# Nanobody substitutions against a DUF1292 domain-containing protein

The target is a DUF1292 domain-containing protein from Paenibacillus.

Target sequence: MTEQNSSQELKEVHIQQAQMTRDENGAYLGQVVFGVDGQSSIYEITFHSKKGKEWDYSLHFAGEPRLEEEMLQMDSWIEENDDLFDYLLDAAWSKLPE

Starting nanobody, numbered sequentially along the chain: EVKLVESGGGLVQPGGSLRLSCAASGSNISGYFMGWYRQTPGKQRDLVADIDRGGVTDYGDSVKGRFTISRDNTKNTVYLQMNSLKPEDTAVYYCYGEKGFSTEYWGQGTQVTVSS

Modelled complex:
């Protein structure tokens, strides 16, 4: 059972891979692989948006599957913390080809 | 958390022009989806124009070709240039911003009145 610490979250999240592409219809598809201090879990978040306004995301373990509770807690953290969501999305966005 | 304050509204004759500004504070808008909506009495807010974080724009059908949305991230401001104004454009214009998964921010609105 991990204690959530919102004041430390961005410093504790480490981007390992990031990418963003835009298809011929203008839709965006992003991917970020990241780790979190204090966890052995590695996560993959994928982002999709038809025109850059509303974003869908999905969250997966990037390496060895871990406890479902960890995934649910990470998903909740992302949904409830706009700064964390934006940190991950910005990482992907920064890789968009010019 | 961002706060949005609109300005530039007023009374103008048909065929005239106005430029609305939306000054943001509390956060840099560079990561925000931004836009303008308008509302007349008894109706829902209608999209006027929006602009994504990369500068790609979209417009409501009734304003396309007459209105131009732009953003200046260094001034933390979004603009709406309104040309060839018509009485039908009379409304309260709201600045809108979206960042994060589900958080929307709205300004208080500025009145635009187009009358002969």
């Amino acid at each position: 059972m991990t204690e959530q610490n919102s004041s430390q979250e961005l410093k504790e999240v480490h981007i390992q891979q990031a990418q963003m592409t835009r298809d011929e219809n203008g839709a965006y598809l992003g991917q970020v692989v990241f780790g979190v201090d204090g966890q052995s879990s590695i996560y993959e978040i994928t982002f999709h948006s038809k025109k850059g306004k509303e974003w869908d995301y999905s969250l997966h373990f990037a390496g060895e599957p871990r406890l479902e509770e960890e995934m649910l807690q990470m998903d909740s953290w992302i949904e409830e913390n706009d700064d964390l969501f934006d940190y991950l999305l910005d990482a992907a966005w920064s890789k968009l080809p010019e | 958390e961002v706060k949005l304050v609109e300005s530039g509204g007023g009374l103008v004759q048909p065929g005239g022009s106005l430029r609305l500004s939306c000054a943001a504070s509390g956060s840099n808008i560079s990561g925000y989806f931004m836009g303008w909506y308008r509302q007349t009495p008894g109706k829902q807010r209608d999209l006027v124009a929006d602009i994504d974080r990369g500068g790609v724009t979209d417009y409501g059908d009734s304003v396309k070709g007459r209105f131009t949305i732009s953003r200046d991230n260094t001034k933390n401001t979004v603009y709406l240039q309104m040309n060839s104004l018509k009485p039908e454009d009379t409304a309260v214009y709201y600045c809108y911003g979206e960042k994060g998964f589900s958080t929307e921010y709205w300004g208080q609105g500025t009145q635009v009145t187009v009358s002969s």

All structures and binding outcomes here are computed, and none has been checked by experiment.

## 1. What does G to Y at position 100 do in the binder's CDR3?

Prediction: The substitution is predicted to be harmful. It puts a bulky aromatic ring where there was no side chain. Neither the starting nanobody nor the mutant has a reliable placement on the target, so contacts cannot explain the loss. The starting sequence remains the working design.

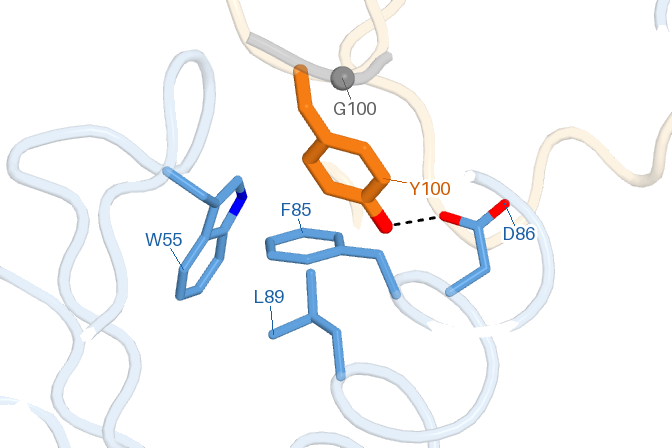
G to Y at position 100, with the old binder overlaid on the new pose, shows the old residue in gray, the new in orange and target W55, F85, D86 and L89 in blue. In every panel, a dashed line is a polar contact in that particular model; the text counts only contacts that most of the models share.

## 2. How does R to K at position 53, in the binder's CDR2, fare?

Prediction: The predicted effect is negative. Lysine keeps the positive charge but lacks arginine's flat guanidinium group, so charge alone may not be enough here. With both poses uncertain, that is only a guess, and R53 stays.

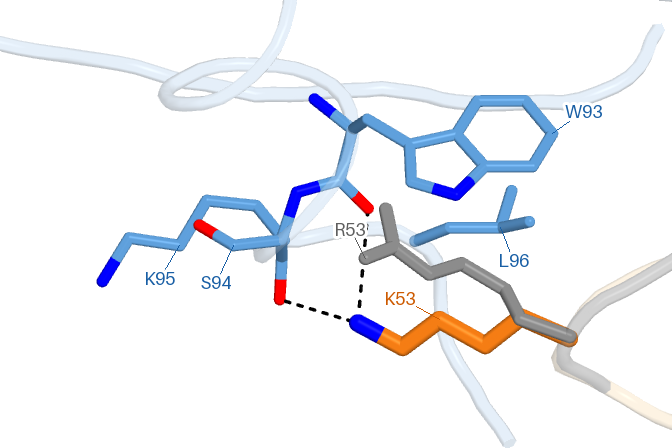
R to K at position 53 appears with target W93, S94, K95 and L96, the old binder overlaid on the new pose.

## 3. What follows from E to P at position 98, in the binder's CDR3?

Prediction: This mutant is predicted to weaken binding. Proline removes a negative charge and restricts the backbone near the start of the loop, which may disfavor a useful shape. There is no dependable pose to check this against, and the substitution is dropped.

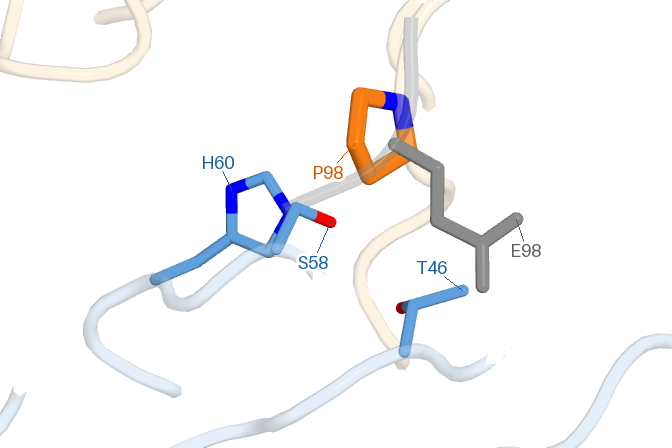
E to P at position 98 is drawn with target T46, S58 and H60, the old binder overlaid on the new pose.

## 4. What about R to E at binder position 53?

Prediction: Reversing the charge is predicted to impair binding. The target is rich in acidic residues and might repel a glutamate, but the docking is still too uncertain to identify a partner. The working design is unchanged.

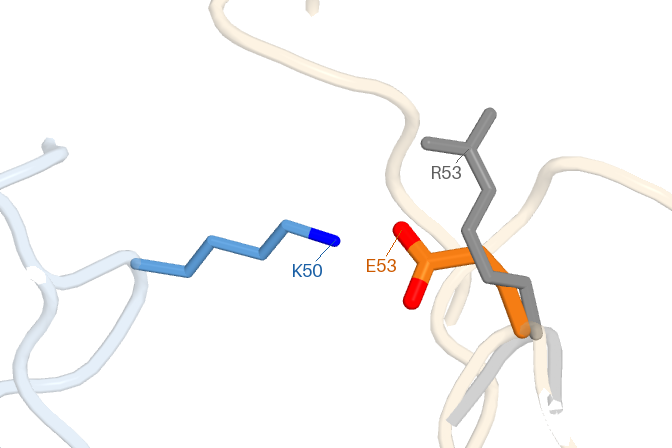
R to E at position 53 is shown with target K50, the old binder overlaid on the new pose.

## 5. How does R to G at binder position 53 compare?

Prediction: Glycine is predicted to be harmful. Again no trustworthy pose emerges. Since lysine, glutamate and glycine all fall short, the position seems to favor something particular to arginine, which is retained.

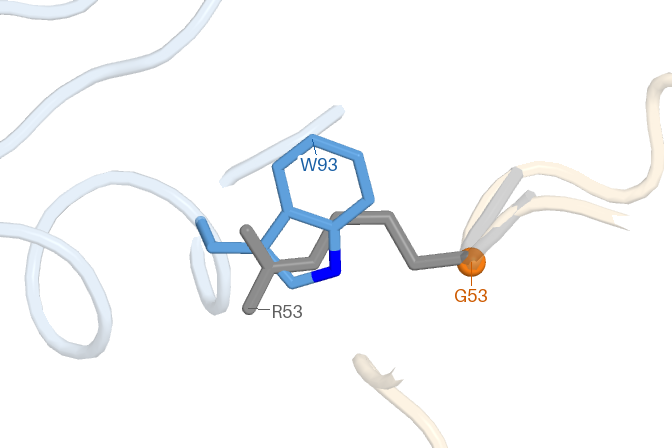
R to G at position 53 is shown with target W93, the old binder overlaid on the new pose.

## 6. What does E to I at binder position 98 do?

Prediction: The substitution is predicted to strengthen binding. The nanobody now takes up a well-defined pose, with I98 resting against K53 in a target loop. A branched hydrocarbon can lie along the nonpolar stem of a lysine. Proline also removed the charge without benefit, so isoleucine's shape or backbone preference probably matters. This mutant becomes the working design.

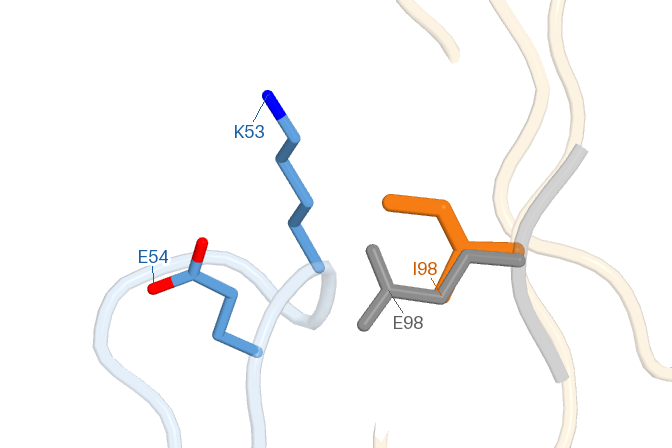
E to I at position 98 is shown beside target K53 and E54.

## 7. What happens with R to M at position 53, G to R at position 54 and D to S at position 58, all in the binder's CDR2?

Prediction: Together they are predicted to impair binding severely. In the working design, binder R53 lies against L89 and W93 of a target helix and forms a salt bridge with target D90. Binder G54 grazes target W93, and binder D58 pairs with target K51.

The mutant has no reliable pose. Removing the charged partners of D90 and K51 is a plausible cause, as is crowding near W93, but no single substitution can be blamed. None is kept.

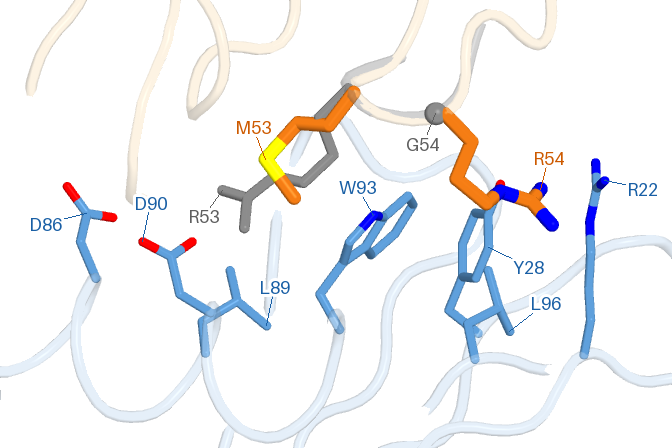
R to M at position 53 and G to R at position 54 are overlaid on the earlier pose, with target residues including Y28, L89, D90 and W93.

## 8. What is the effect of F to I at position 33, in the binder's CDR1?

Prediction: The predicted effect is strongly negative. Binder F33 lies against the target loop of K51, G52 and K53, and with isoleucine the pose becomes uncertain. Both side chains are hydrophobic, so the broad, flat ring is probably what suits this loop, where glycine leaves the backbone accessible. F33 stays.

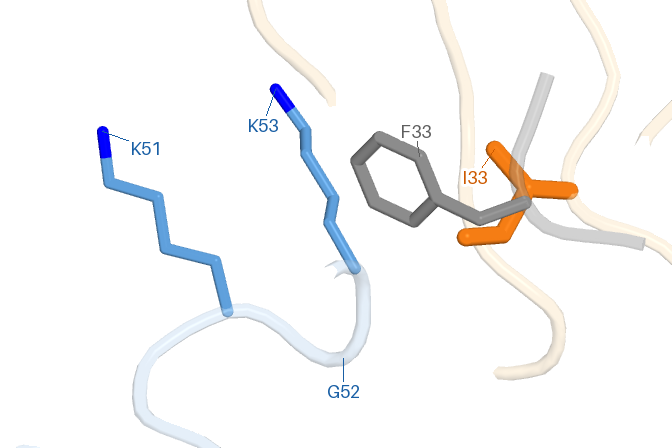
F to I at position 33 is shown with target K51, G52 and K53.

## 9. How does K to R at position 99, in the binder's CDR3, fare?

Prediction: Arginine is predicted to improve binding. Binder K99 only rests against target D86. R99 forms salt bridges with target D83 and D86, packs against D82 and hydrogen-bonds to its backbone. The guanidinium group can donate hydrogen bonds in several directions, which likely suits this cluster of aspartates. R99 joins I98 in the working design.

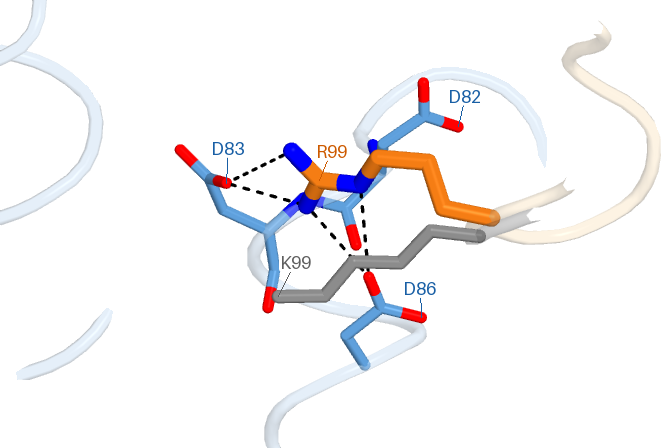
K to R at position 99 is shown with target D82, D83 and D86.

## 10. What does G to L at binder position 100 do?

Prediction: It is predicted to weaken binding sharply. The backbone of binder G100 hydrogen-bonds to target D86, whereas the mutant cannot be placed with confidence. Glycine may let CDR3 approach the helix closely, or bend in a way that leucine and tyrosine resist. G100 is kept.

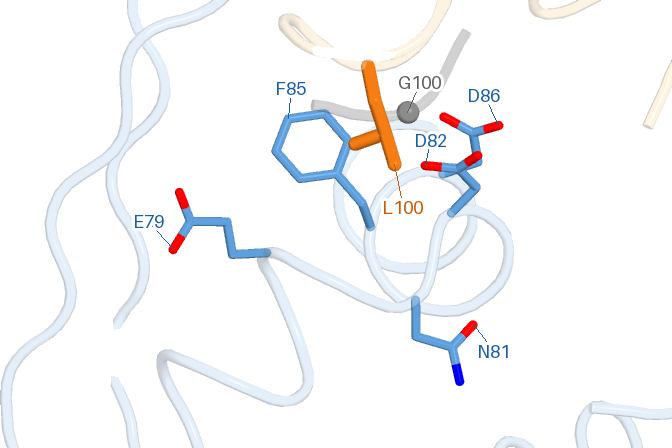
G to L at position 100 is overlaid on the earlier pose, with target E79, N81, D82, F85 and D86.

## 11. What comes of N to P at position 28, D to N at position 52 and F to S at position 101, across the binder's three CDRs?

Prediction: The combination is predicted to be helpful. Binder position 28 makes no lasting target contact before or after. Binder N52 keeps the hydrogen bond that D52 made to target Y28 and adds one to the backbone of target K51, perhaps because an amide can donate as well as accept. Binder F101 lay against target Y57, E79 and F85, while S101 touches D82 and bonds to D86 through its own backbone.

Elsewhere, binder R99 shifts its packing from target D82 to D86 and gains a salt bridge with D90. Binder R53 loses touch with target L89, and binder I98 with target K53. Credit cannot be divided among the substitutions, and all three enter the working design.

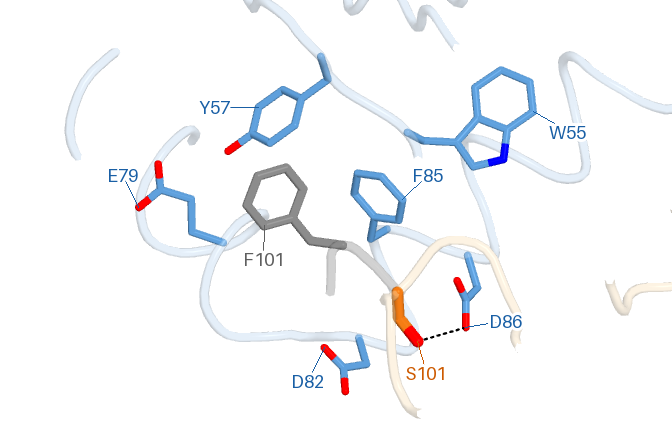
F to S at position 101 is shown with target W55, Y57, E79, D82, F85 and D86.

## 12. What does F to I at binder position 33 do in this background?

Prediction: Once more it is predicted to be very harmful. F33 still covers target K51, G52 and K53, and the isoleucine mutant again lacks a dependable pose. The same result in two backgrounds supports the idea that this loop favors an aromatic face. The working design keeps F33.

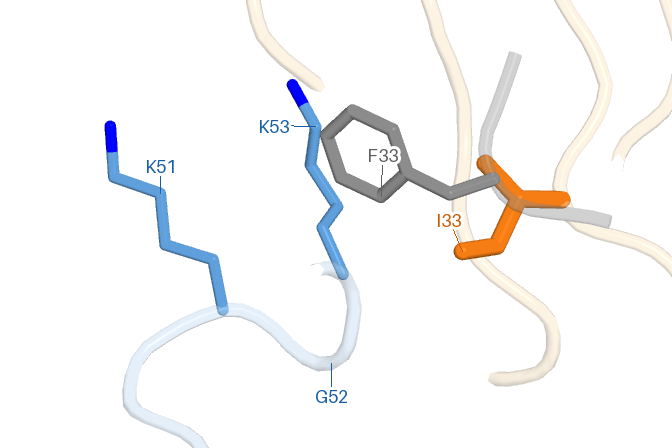
F to I at position 33 is drawn beside the target loop of K51, G52 and K53.

## 13. How does G to L at binder position 100 fare in this background?

Prediction: The predicted effect is large and negative. Here binder G100 only brushes target W55, F85, D86 and L89. L100 packs against target L89, and binder I98 regains its contact with target K53. These added contacts do not explain the loss, though strain in the loop might. Leucine is not carried forward.

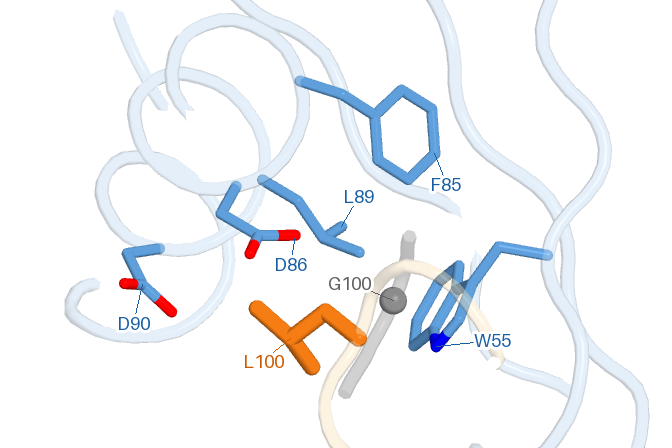
G to L at position 100 is shown with target W55, F85, D86, L89 and D90.

## 14. What follows from S to H at binder position 101?

Prediction: Histidine is predicted to strengthen binding. Binder S101 touches target D82 and makes a backbone hydrogen bond to D86. H101 packs against target E79, D82 and F85, hydrogen-bonds to the backbone of I78, and bonds to D82 through both its side chain and its backbone. Binder G100 takes over the bond to D86, and binder I98 returns to target K53.

Histidine offers a ring, as phenylalanine did, along with polar nitrogens, which probably suits this partly acidic, partly hydrophobic patch. The mutant becomes the working design.

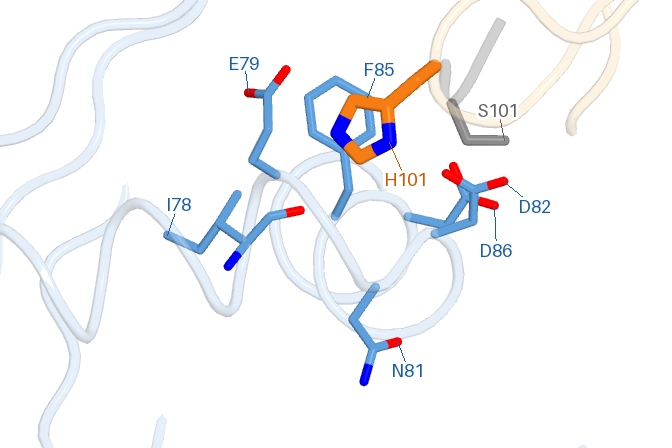
S to H at position 101 is shown with target I78, E79, N81, D82, F85 and D86.

## 15. What does G to R at position 31 do in the binder's CDR1?

Prediction: The substitution is predicted to be harmless but of no clear benefit. Binder G31 has no persistent target contact, while R31 lies against target D86 and D90 and forms a salt bridge with D90. Binder R99 gives up its own D90 bridge and its packing on D86, turning toward target D82 and D83. Binder R53 regains target L89, and binder H101 loses its bond to target I78.

The new arginine seems to take over an acidic partner that was already engaged, so gains and losses may cancel. The working design keeps G31.

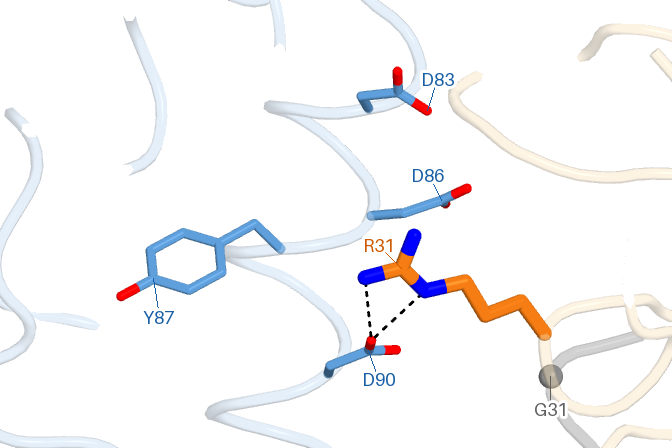
G to R at position 31 is shown with target D83, D86, Y87 and D90.

## 16. What about G to A at binder position 100?

Prediction: Alanine is predicted to impair binding. A100 touches target D82 but lacks glycine's backbone hydrogen bond to D86. Binder R99 trades its salt bridge with target D90 for one with D83 and no longer packs on D86. Binder H101 loses its bond to target I78, while binder R53 gains contact with target L89.

Even a methyl group appears to shift CDR3. Taken with tyrosine and leucine, this suggests that the position favors having no side chain, and G100 stays.

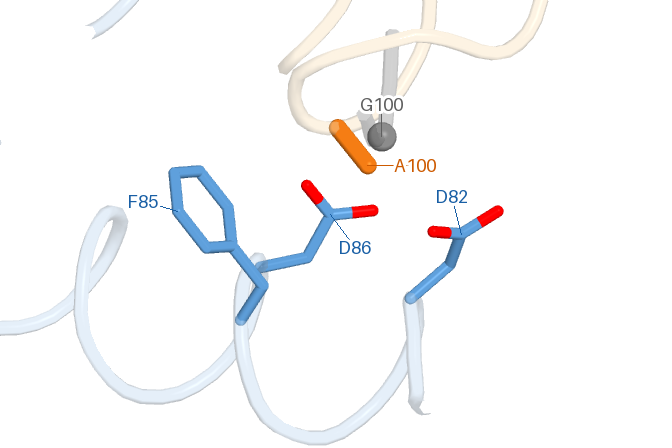
G to A at position 100 is shown with target D82, F85 and D86.

## 17. What is the effect of R to T at binder position 99?

Prediction: The mutant is predicted to weaken binding greatly. Binder R99 packs against target D86 and forms salt bridges with D86 and D90, whereas T99 merely grazes target K53. Binder H101 also loses its backbone bond to target D82, although binder R53 picks up target L89. Threonine is probably too short to reach the aspartates, and it has no charge to offer them. R99 is retained.

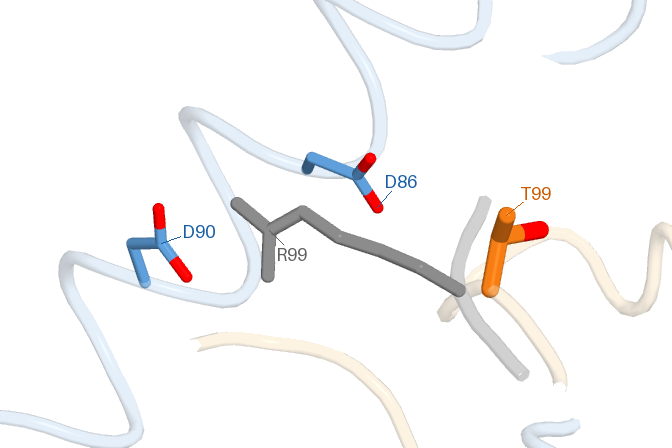
R to T at position 99 is shown with target D86 and D90.

## What does this target want from a binder?

The best design overall is mutant 14, predicted to bind far better than the starting nanobody and with a confidently modelled interface. It carries N to P at position 28, D to N at position 52, E to I at position 98, K to R at position 99 and F to H at position 101.

Final sequence: EVKLVESGGGLVQPGGSLRLSCAASGSPISGYFMGWYRQTPGKQRDLVADINRGGVTDYGDSVKGRFTISRDNTKNTVYLQMNSLKPEDTAVYYCYGIRGHSTEYWGQGTQVTVSS

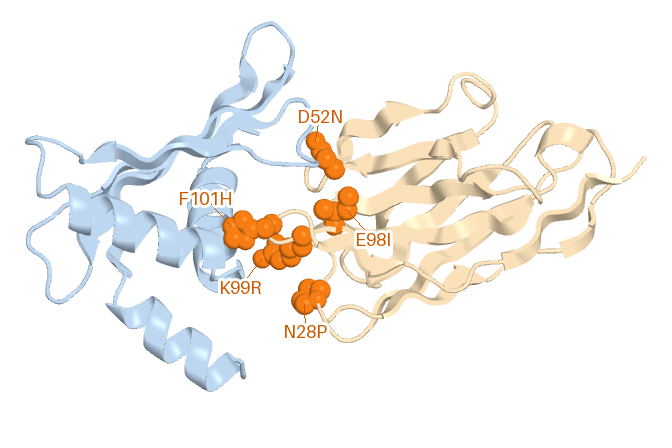
The final complex shows the target in pale blue and the binder in pale orange, with side chains that differ from the start as orange spheres.

Along the target's acidic helical surface, the predictions favor arginine at binder positions 53 and 99. R99 pairs with target D86 and D90, while R53 pairs with D90 and lies against W93. Lysine does less well at both positions. Binder position 100 favors glycine, whose backbone bonds to target D86, and position 101 favors histidine's polar ring among target I78, E79, D82 and F85.

At the target's K51 to K53 loop, the predictions favor the aromatic F33 and the branched, nonpolar I98 on the binder. Binder D50 and D58 form salt bridges with target K51, and binder N52 bonds to target Y28 and the K51 backbone, though none of these three is tested alone. P28 makes no steady contact and has no demonstrated role.

The predictions argue against adding a side chain at binder position 100, replacing either arginine, swapping the ring at 33 for isoleucine or putting proline at 98. They also show no gain from an extra arginine at 31, where it appears to compete for an aspartate that the binder already engages.